# Designing an antibody Fv against CutA

How can an antibody grip a surface rich in carboxylates yet broken up by arginines, prolines and aromatic rings? This is the problem posed by a site on CutA, the periplasmic divalent cation tolerance protein from Alphaproteobacteria. All structures here are predicted, and every effect on binding is a computed judgement of the modelled interface, not a measurement.

Target sequence: MTEAAKGVIVLYTTWPDRESVERAAGRLLEDRLIACANILGESRSIYRWEGEVQSEREIIALFKTSAGAAERTRDALLALHPYDEPCILALESTAPLSASGFTDWVREQTA

Starting Fv: VH: EVQLVQSGAEVKKPGESLKISCKGSGYSFSRSFLGWVRQMPGKGLEWMGIIMTSYSIIRYSPSFQGQVTISADKSISTAYLQWSSLKASDTAMYYCARPSKRDVYSGLAIWGQGTMVTVSS VL: DIQMTQSPSTLSASVGDRVTITCRASQSIYSYLAWYQQRPGKAPKLLIYKASTLESGVPSRFSGSGSGTEFTLTISSLQPDDFATYYCQHVGYFETPSTFGQGTKVEIK

Structure prediction before any mutation:
Amino acid sequence: MTEAAKGVIVLYTTWPDRESVERAAGRLLEDRLIACANILGESRSIYRWEGEVQSEREIIALFKTSAGAAERTRDALLALHPYDEPCILALESTAPLSASGFTDWVREQTA
Amino acid sequence: EVQLVQSGAEVKKPGESLKISCKGSGYSFSRSFLGWVRQMPGKGLEWMGIIMTSYSIIRYSPSFQGQVTISADKSISTAYLQWSSLKASDTAMYYCARPSKRDVYSGLAIWGQGTMVTVSS
Amino acid sequence: DIQMTQSPSTLSASVGDRVTITCRASQSIYSYLAWYQQRPGKAPKLLIYKASTLESGVPSRFSGSGSGTEFTLTISSLQPDDFATYYCQHVGYFETPSTFGQGTKVEIK
């Protein structure tokens, strides 16, 4: 089921502030790499970095793209992200259980 | 402890090549930005460029684009600044520096000791 | 490119004085501004990042304020170790390069 496994891809990402993610979303839309971005409110991120537990405020963003554009979108995100090793996590949708009109629209916007 | 240790002072003639180094220790070198800053004698700080070491993405100041090469060897936790042909105007102190946090917008918190480069006939 | 202009270029002050240094950006940099101190013969030291966040280990007499195009570093009561040169920096990344201001030398009066 290659097509079912390659439906809409949701890129789960985290950002240090709203300004950086909004600029990234604008650029990805301009380049037709995503169909839309959902920028959530602030979250509290707790993680270990360089031996110390951190507690930082982050912005979570979900980018909707097609399977065909996902790799280019990941590479563009790596190039513009303010973290050296950013959270960019690709989540597959189940195409037969997704609304087909929305899935088609995502493909059209990222063609 | 996090440290950046730079290679020693250099005395060169115009036209010679040069590669200076910045070795990081006490942290995951391949997961941190590393930048280069020039300071000519008696002058202010100049941002030269930065490398995103995870993926070897490099950004230069327009003033330094094509004038120097920034690179890294992750296997030995070392960044480099390189000239193919030095000019007398390249006489300066060169610093490497990195953020203390993973966010590049947190500024340059950790600095190497500097490498003095003198270019004279 | 974004130009950063500091004022004054040189400032004479006495221990205990309140010192204010201004940094102006040629266009909005939001809050992506850092302040550094450099003593003679030493590498720069980060004081403030994101306009107003104090770096760990930096004395609380240092504070930063501003956003957009106008930023201020304040030393509330100048100490002997504070006679140094101070730099602001627009911290850029994917759209614009970083740039330093030209520096402000704080000298003993």

Residues are numbered sequentially along each chain. Each variant is built on, and compared with, the current lead.

## Heavy-chain M52K

Heavy-chain M52, in CDR-H2, rests against target L78 and D84. With lysine here the Fv is more likely to bind, by the model, and this variant becomes the current lead. K52 still lies against D84 and hydrogen-bonds to the target backbone at L78, H81 and Y83. A polar side chain probably suits this carbonyl-lined spot better than methionine does.

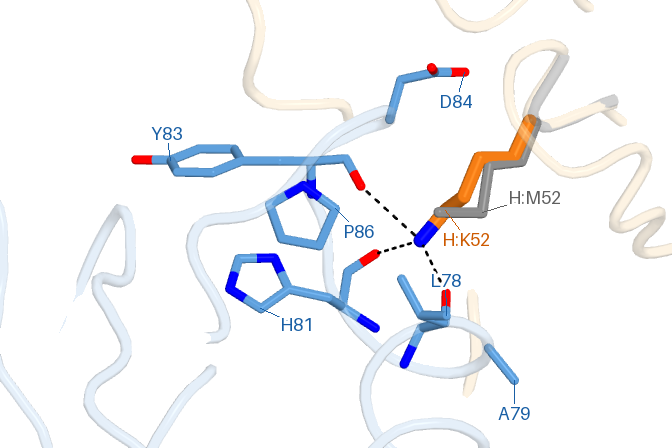
Heavy-chain M52K, with the old side chain gray, the new one orange, and target L78, A79, H81, Y83, D84 and P86 blue. Throughout, dashed lines are the polar contacts of just the one model drawn; the text counts only contacts that most of the models share.

## Heavy-chain R31S and light-chain V91P

Heavy-chain R31, in CDR-H1, forms a salt bridge with target E85, while light-chain V91, in CDR-L3, has no stable contact. The pair is expected to hurt and is dropped. The bridge disappears, and light-chain Y93 loses its hold on target A79 and L80. Proline may distort CDR-L3, but this variant cannot separate the edits.

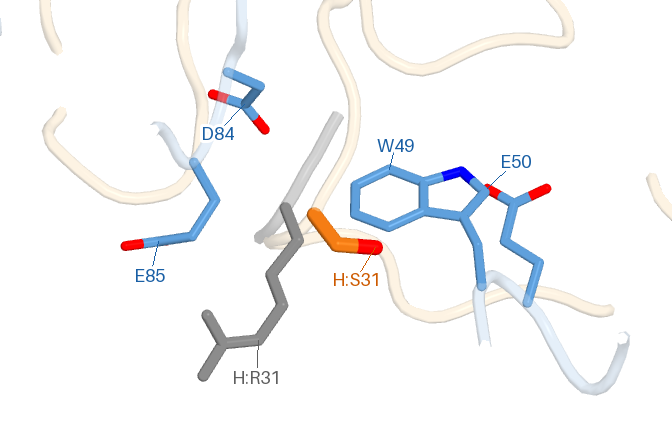
Heavy-chain R31S beside target W49, E50, D84 and E85.

## Heavy-chain S100A and V104A

In CDR-H3, heavy-chain S100 grazes target W49 and E50, while V104 lies against target P82 and shares a backbone hydrogen bond with it. The double-alanine variant is less likely to bind, by the model, and is discarded. A104 keeps the bond but loses the packing. Reduced nonpolar contact is a plausible cause, though S100A may contribute.

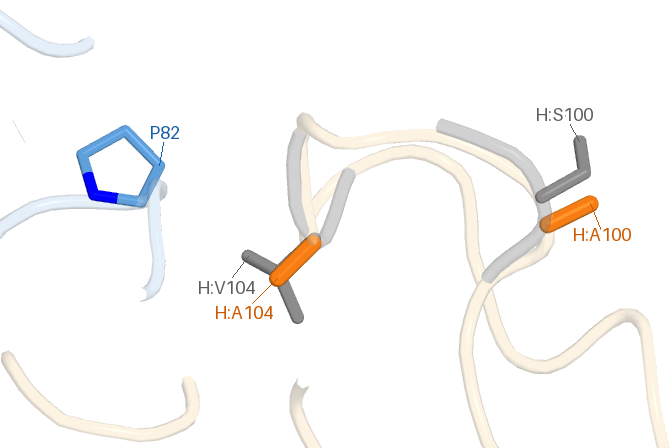
Heavy-chain V104A and S100A with target P82.

## Heavy-chain Y105D

Heavy-chain Y105 hydrogen-bonds to target R23 and leans on P82. Aspartate leaves predicted binding about level, so tyrosine stays. D105 only brushes P82, but light-chain Y30 now meets target R23 and light-chain K50 pairs with target D17, which may compensate.

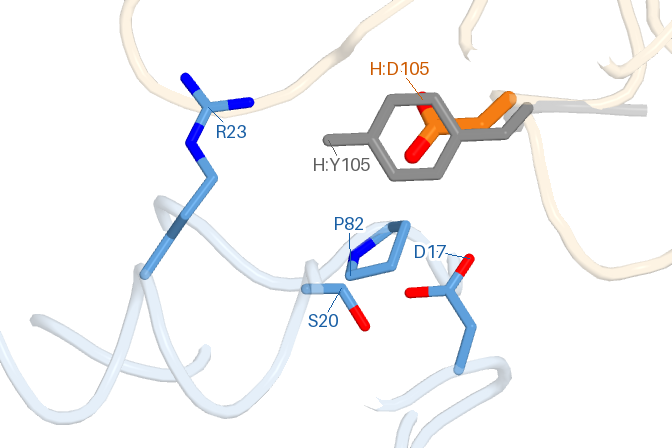
Heavy-chain Y105D with target D17, S20, R23 and P82.

## Heavy-chain Y27D and light-chain Y93W

Heavy-chain Y27 rests on target E50. Light-chain Y93 contacts target L80 and H81 and hydrogen-bonds to the A79 backbone. Together the edits are expected neither to help nor to hurt, and neither is kept. D27 bonds to E50 through its backbone, while W93 adds bonds to the L80 and H81 backbone. Gains and losses may cancel.

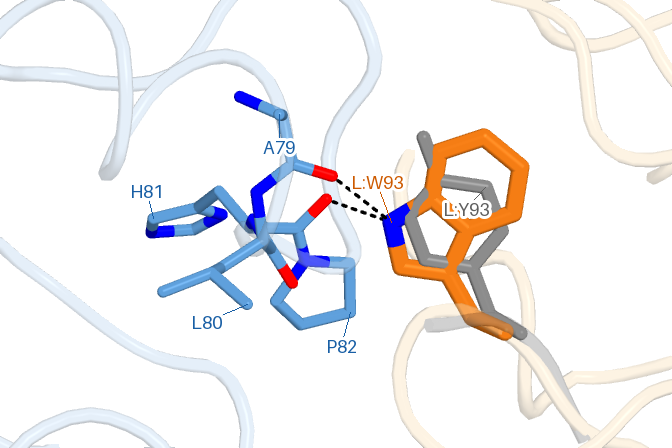
Light-chain Y93W against target A79, L80, H81 and P82.

## Heavy-chain K52S

Heavy-chain K52 donates hydrogen bonds to the target backbone at L78, H81 and Y83. With serine, the Fv is about as likely to bind, by the model, and lysine remains. S52 hydrogen-bonds to target D84 instead. Since methionine is the least favored of the residues tried here, hydrogen bonding seems to matter more than positive charge.

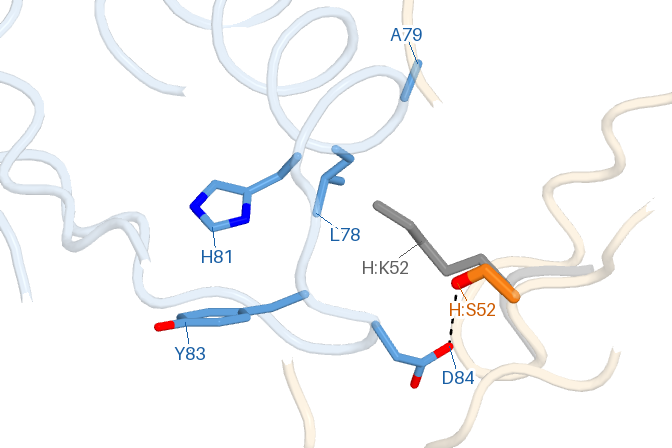
Heavy-chain K52S among target L78, A79, H81, Y83 and D84.

## Heavy-chain S32A and light-chain F94Y

Heavy-chain S32 skims target D84, and light-chain F94 sits against target R27, A79 and L80. Predicted binding hardly moves, and the current lead stands. A32 remains marginal, while Y94 keeps A79 and L80 but leaves R27. Either ring appears able to cover this nonpolar patch.

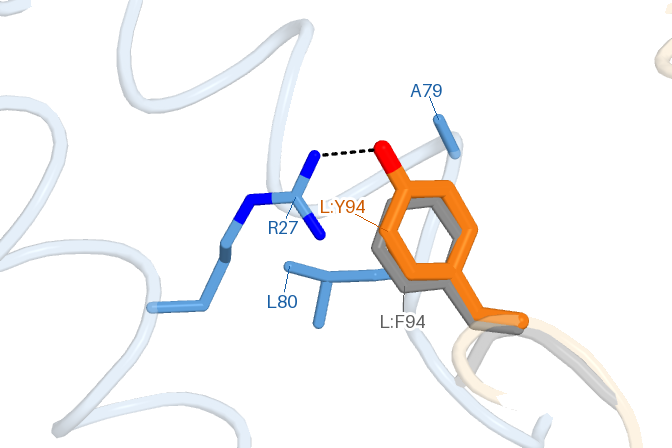
Light-chain F94Y near target R27, A79 and L80.

## Heavy-chain S54Y and R102Y

Heavy-chain S54 is hydrogen-bonded to target D84. Heavy-chain R102 lies along target Y47, W49 and Y83 and forms a salt bridge with E58. These tyrosines are expected to hurt, and both are rejected. Y54 gives up its D84 bonds. Y102 bonds to Y47 and the D84 backbone but loses W49 and E58. Arginine plausibly suits an aromatic patch edged by acid, although either edit could be responsible.

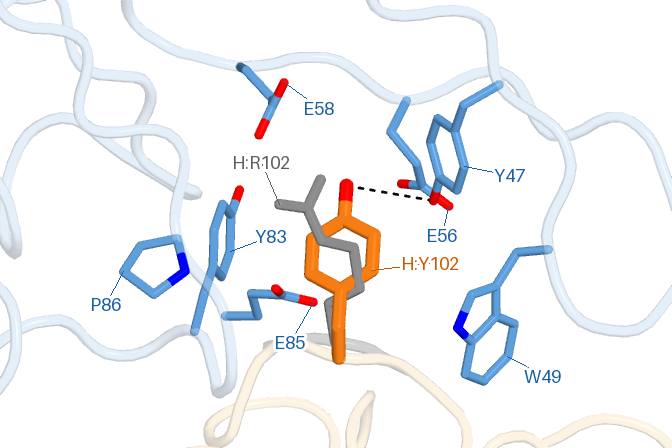
Heavy-chain R102Y with target Y47, W49, E56, E58, Y83, E85 and P86.

## Heavy-chain S100D

Heavy-chain S100 makes only glancing contact with target W49 and E50. Aspartate has no clear effect on predicted binding and is not adopted. D100 has no lasting contact, so its charge is probably too far from the target to matter.

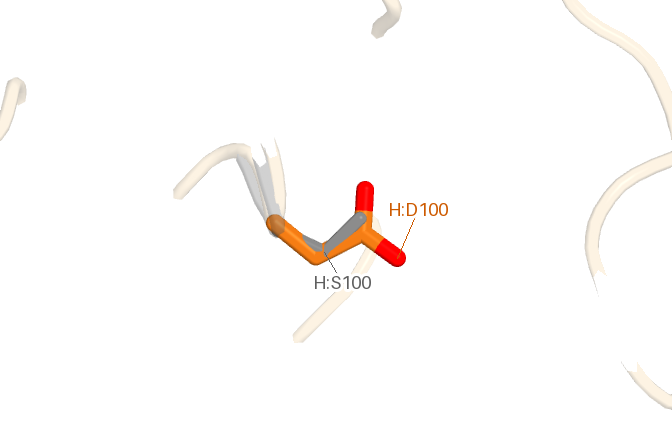
Heavy-chain S100D, with no target residue close enough to draw.

## Heavy-chain S30R and R98L

Heavy-chain S30 just reaches target D84, and heavy-chain R98 forms a salt bridge with target E50. By the model, this variant is no more or less likely to bind, so it is set aside. R30 stays peripheral and L98 loses contact, suggesting that the E50 bridge is dispensable.

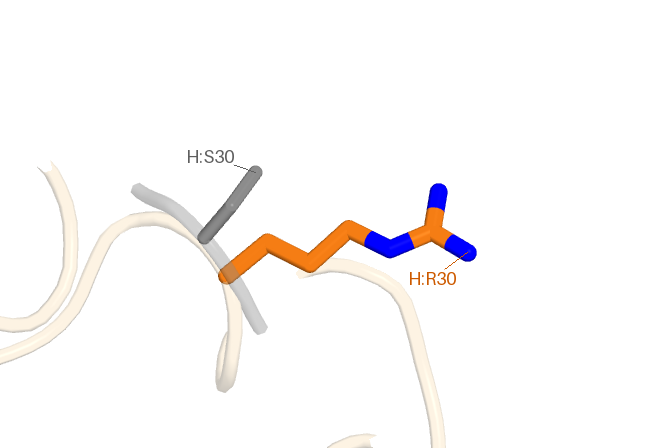
Heavy-chain S30R, with no target residue within drawing range.

## Heavy-chain R31S

Heavy-chain R31, the partner of target E85, is now edited alone. Predicted binding is essentially unchanged, and arginine is retained. S31 loses the salt bridge and only grazes target W49, E50 and D84. The earlier penalty therefore probably comes from light-chain V91P, alone or in combination.

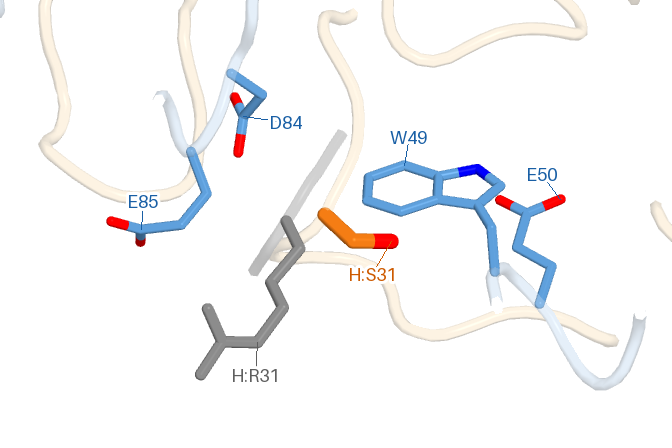
The lone heavy-chain R31S edit near target W49, E50, D84 and E85.

## Heavy-chain S54E

Heavy-chain S54 bonds to both the side chain and backbone of target D84. Glutamate is expected to make little difference and is not carried forward. E54 loses these bonds and skims target E85, while heavy-chain R102 gains a backbone bond to D84. The bonds made by S54 seem replaceable.

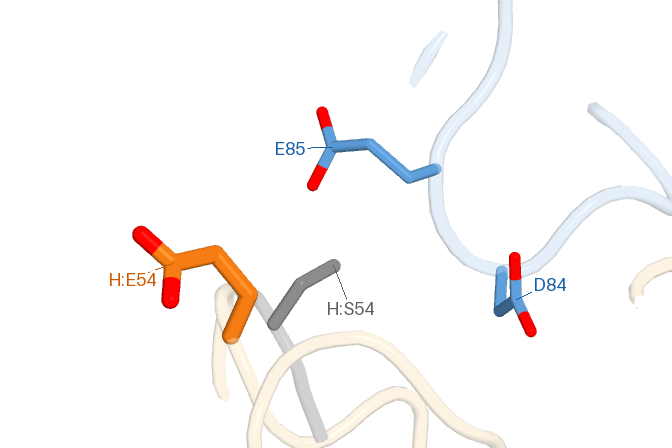
Heavy-chain S54E beside target D84 and E85.

## Heavy-chain A109G and light-chain G92D

Neither heavy-chain A109, in CDR-H3, nor light-chain G92, in CDR-L3, has a consistent target contact. The pair is expected to help, and both edits enter the current lead. D92 forms a salt bridge with target R23, light-chain Y30 also meets R23, and light-chain K50 pairs with target D17. Better engagement of R23 may explain the gain, but G109, still out of contact, could act indirectly.

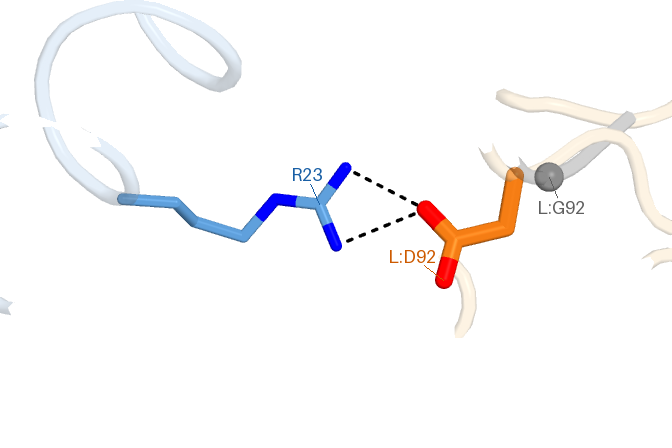
Light-chain G92D with target R23.

## Light-chain Y30F and Y32V

In CDR-L1, light-chain Y30 lies against target E19 and R23. Light-chain Y32 contacts target D17 and E19 and hydrogen-bonds to D17 and the S20 backbone. This variant is far less likely to bind, by the model, and is abandoned. F30 preserves its contacts, whereas V32 only brushes E19 and R23. Losing the reach and hydroxyl of Y32 is the likelier cause, though neither edit is tested alone.

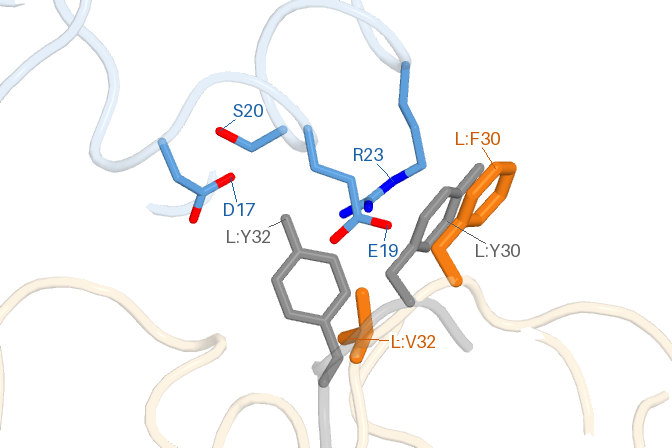
Light-chain Y32V and Y30F facing target D17, E19, S20 and R23.

## Heavy-chain S54A

This edit removes the hydroxyl from heavy-chain S54, a hydrogen-bond partner of target D84. The Fv remains about as likely to bind, by the model, and serine stays. A54 keeps a backbone bond to D84 and nestles against it, so the hydroxyl appears optional.

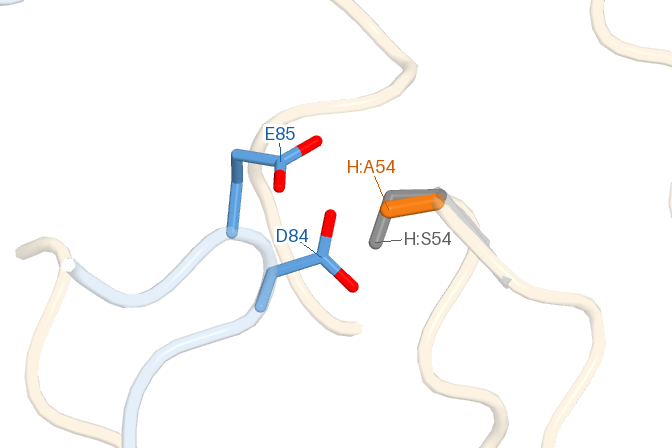
Heavy-chain S54A next to target D84 and E85.

## Light-chain D92M

Light-chain D92 is salt-bridged to target R23. Methionine is expected to be roughly neutral, and aspartate is kept. M92 lies against R23 without a charge pair. Either contact of various kinds suffices here, or the earlier gain owes more to heavy-chain A109G.

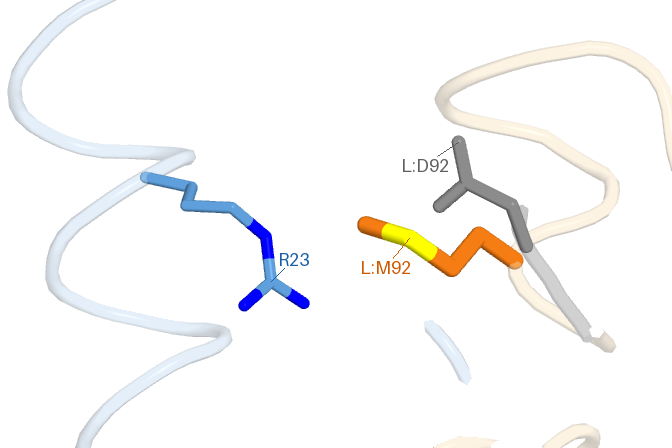
Light-chain D92M against target R23.

## What CutA wants from a binder

The best design carries heavy-chain M52K and A109G and light-chain G92D. By the model, it is far more likely to bind than the starting Fv, and its interface is predicted with confidence.

Final Fv: VH: EVQLVQSGAEVKKPGESLKISCKGSGYSFSRSFLGWVRQMPGKGLEWMGIIKTSYSIIRYSPSFQGQVTISADKSISTAYLQWSSLKASDTAMYYCARPSKRDVYSGLGIWGQGTMVTVSS VL: DIQMTQSPSTLSASVGDRVTITCRASQSIYSYLAWYQQRPGKAPKLLIYKASTLESGVPSRFSGSGSGTEFTLTISSLQPDDFATYYCQHVDYFETPSTFGQGTKVEIK

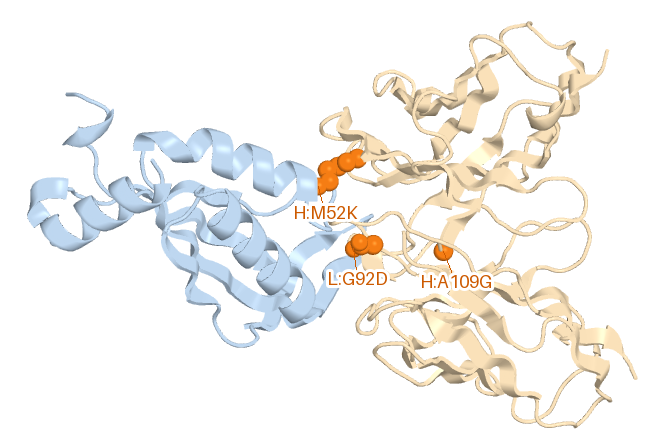
The final complex, with the target pale blue, the binder pale orange and side chains that differ from the start as orange spheres.

The predictions favor a hydrogen-bond donor, lysine or serine, over methionine at heavy-chain 52, facing target L78 to D84. Heavy-chain F33, Y55 and I57 also contact this stretch but remain untested. Paired edits suggest keeping light-chain Y32 at target D17 and S20, heavy-chain V104 on target P82, and heavy-chain R102 between the target's aromatic rings and E58. Alongside heavy-chain G109, either aspartate or methionine serves at light-chain 92, against target R23.

The salt bridges from heavy-chain R31 and R98 and the hydroxyl of heavy-chain S54 appear optional. The changes to avoid, each seen only within a pair, are shortening light-chain Y32 or heavy-chain V104, placing proline at light-chain 91, and putting tyrosines at heavy-chain 54 and 102 together.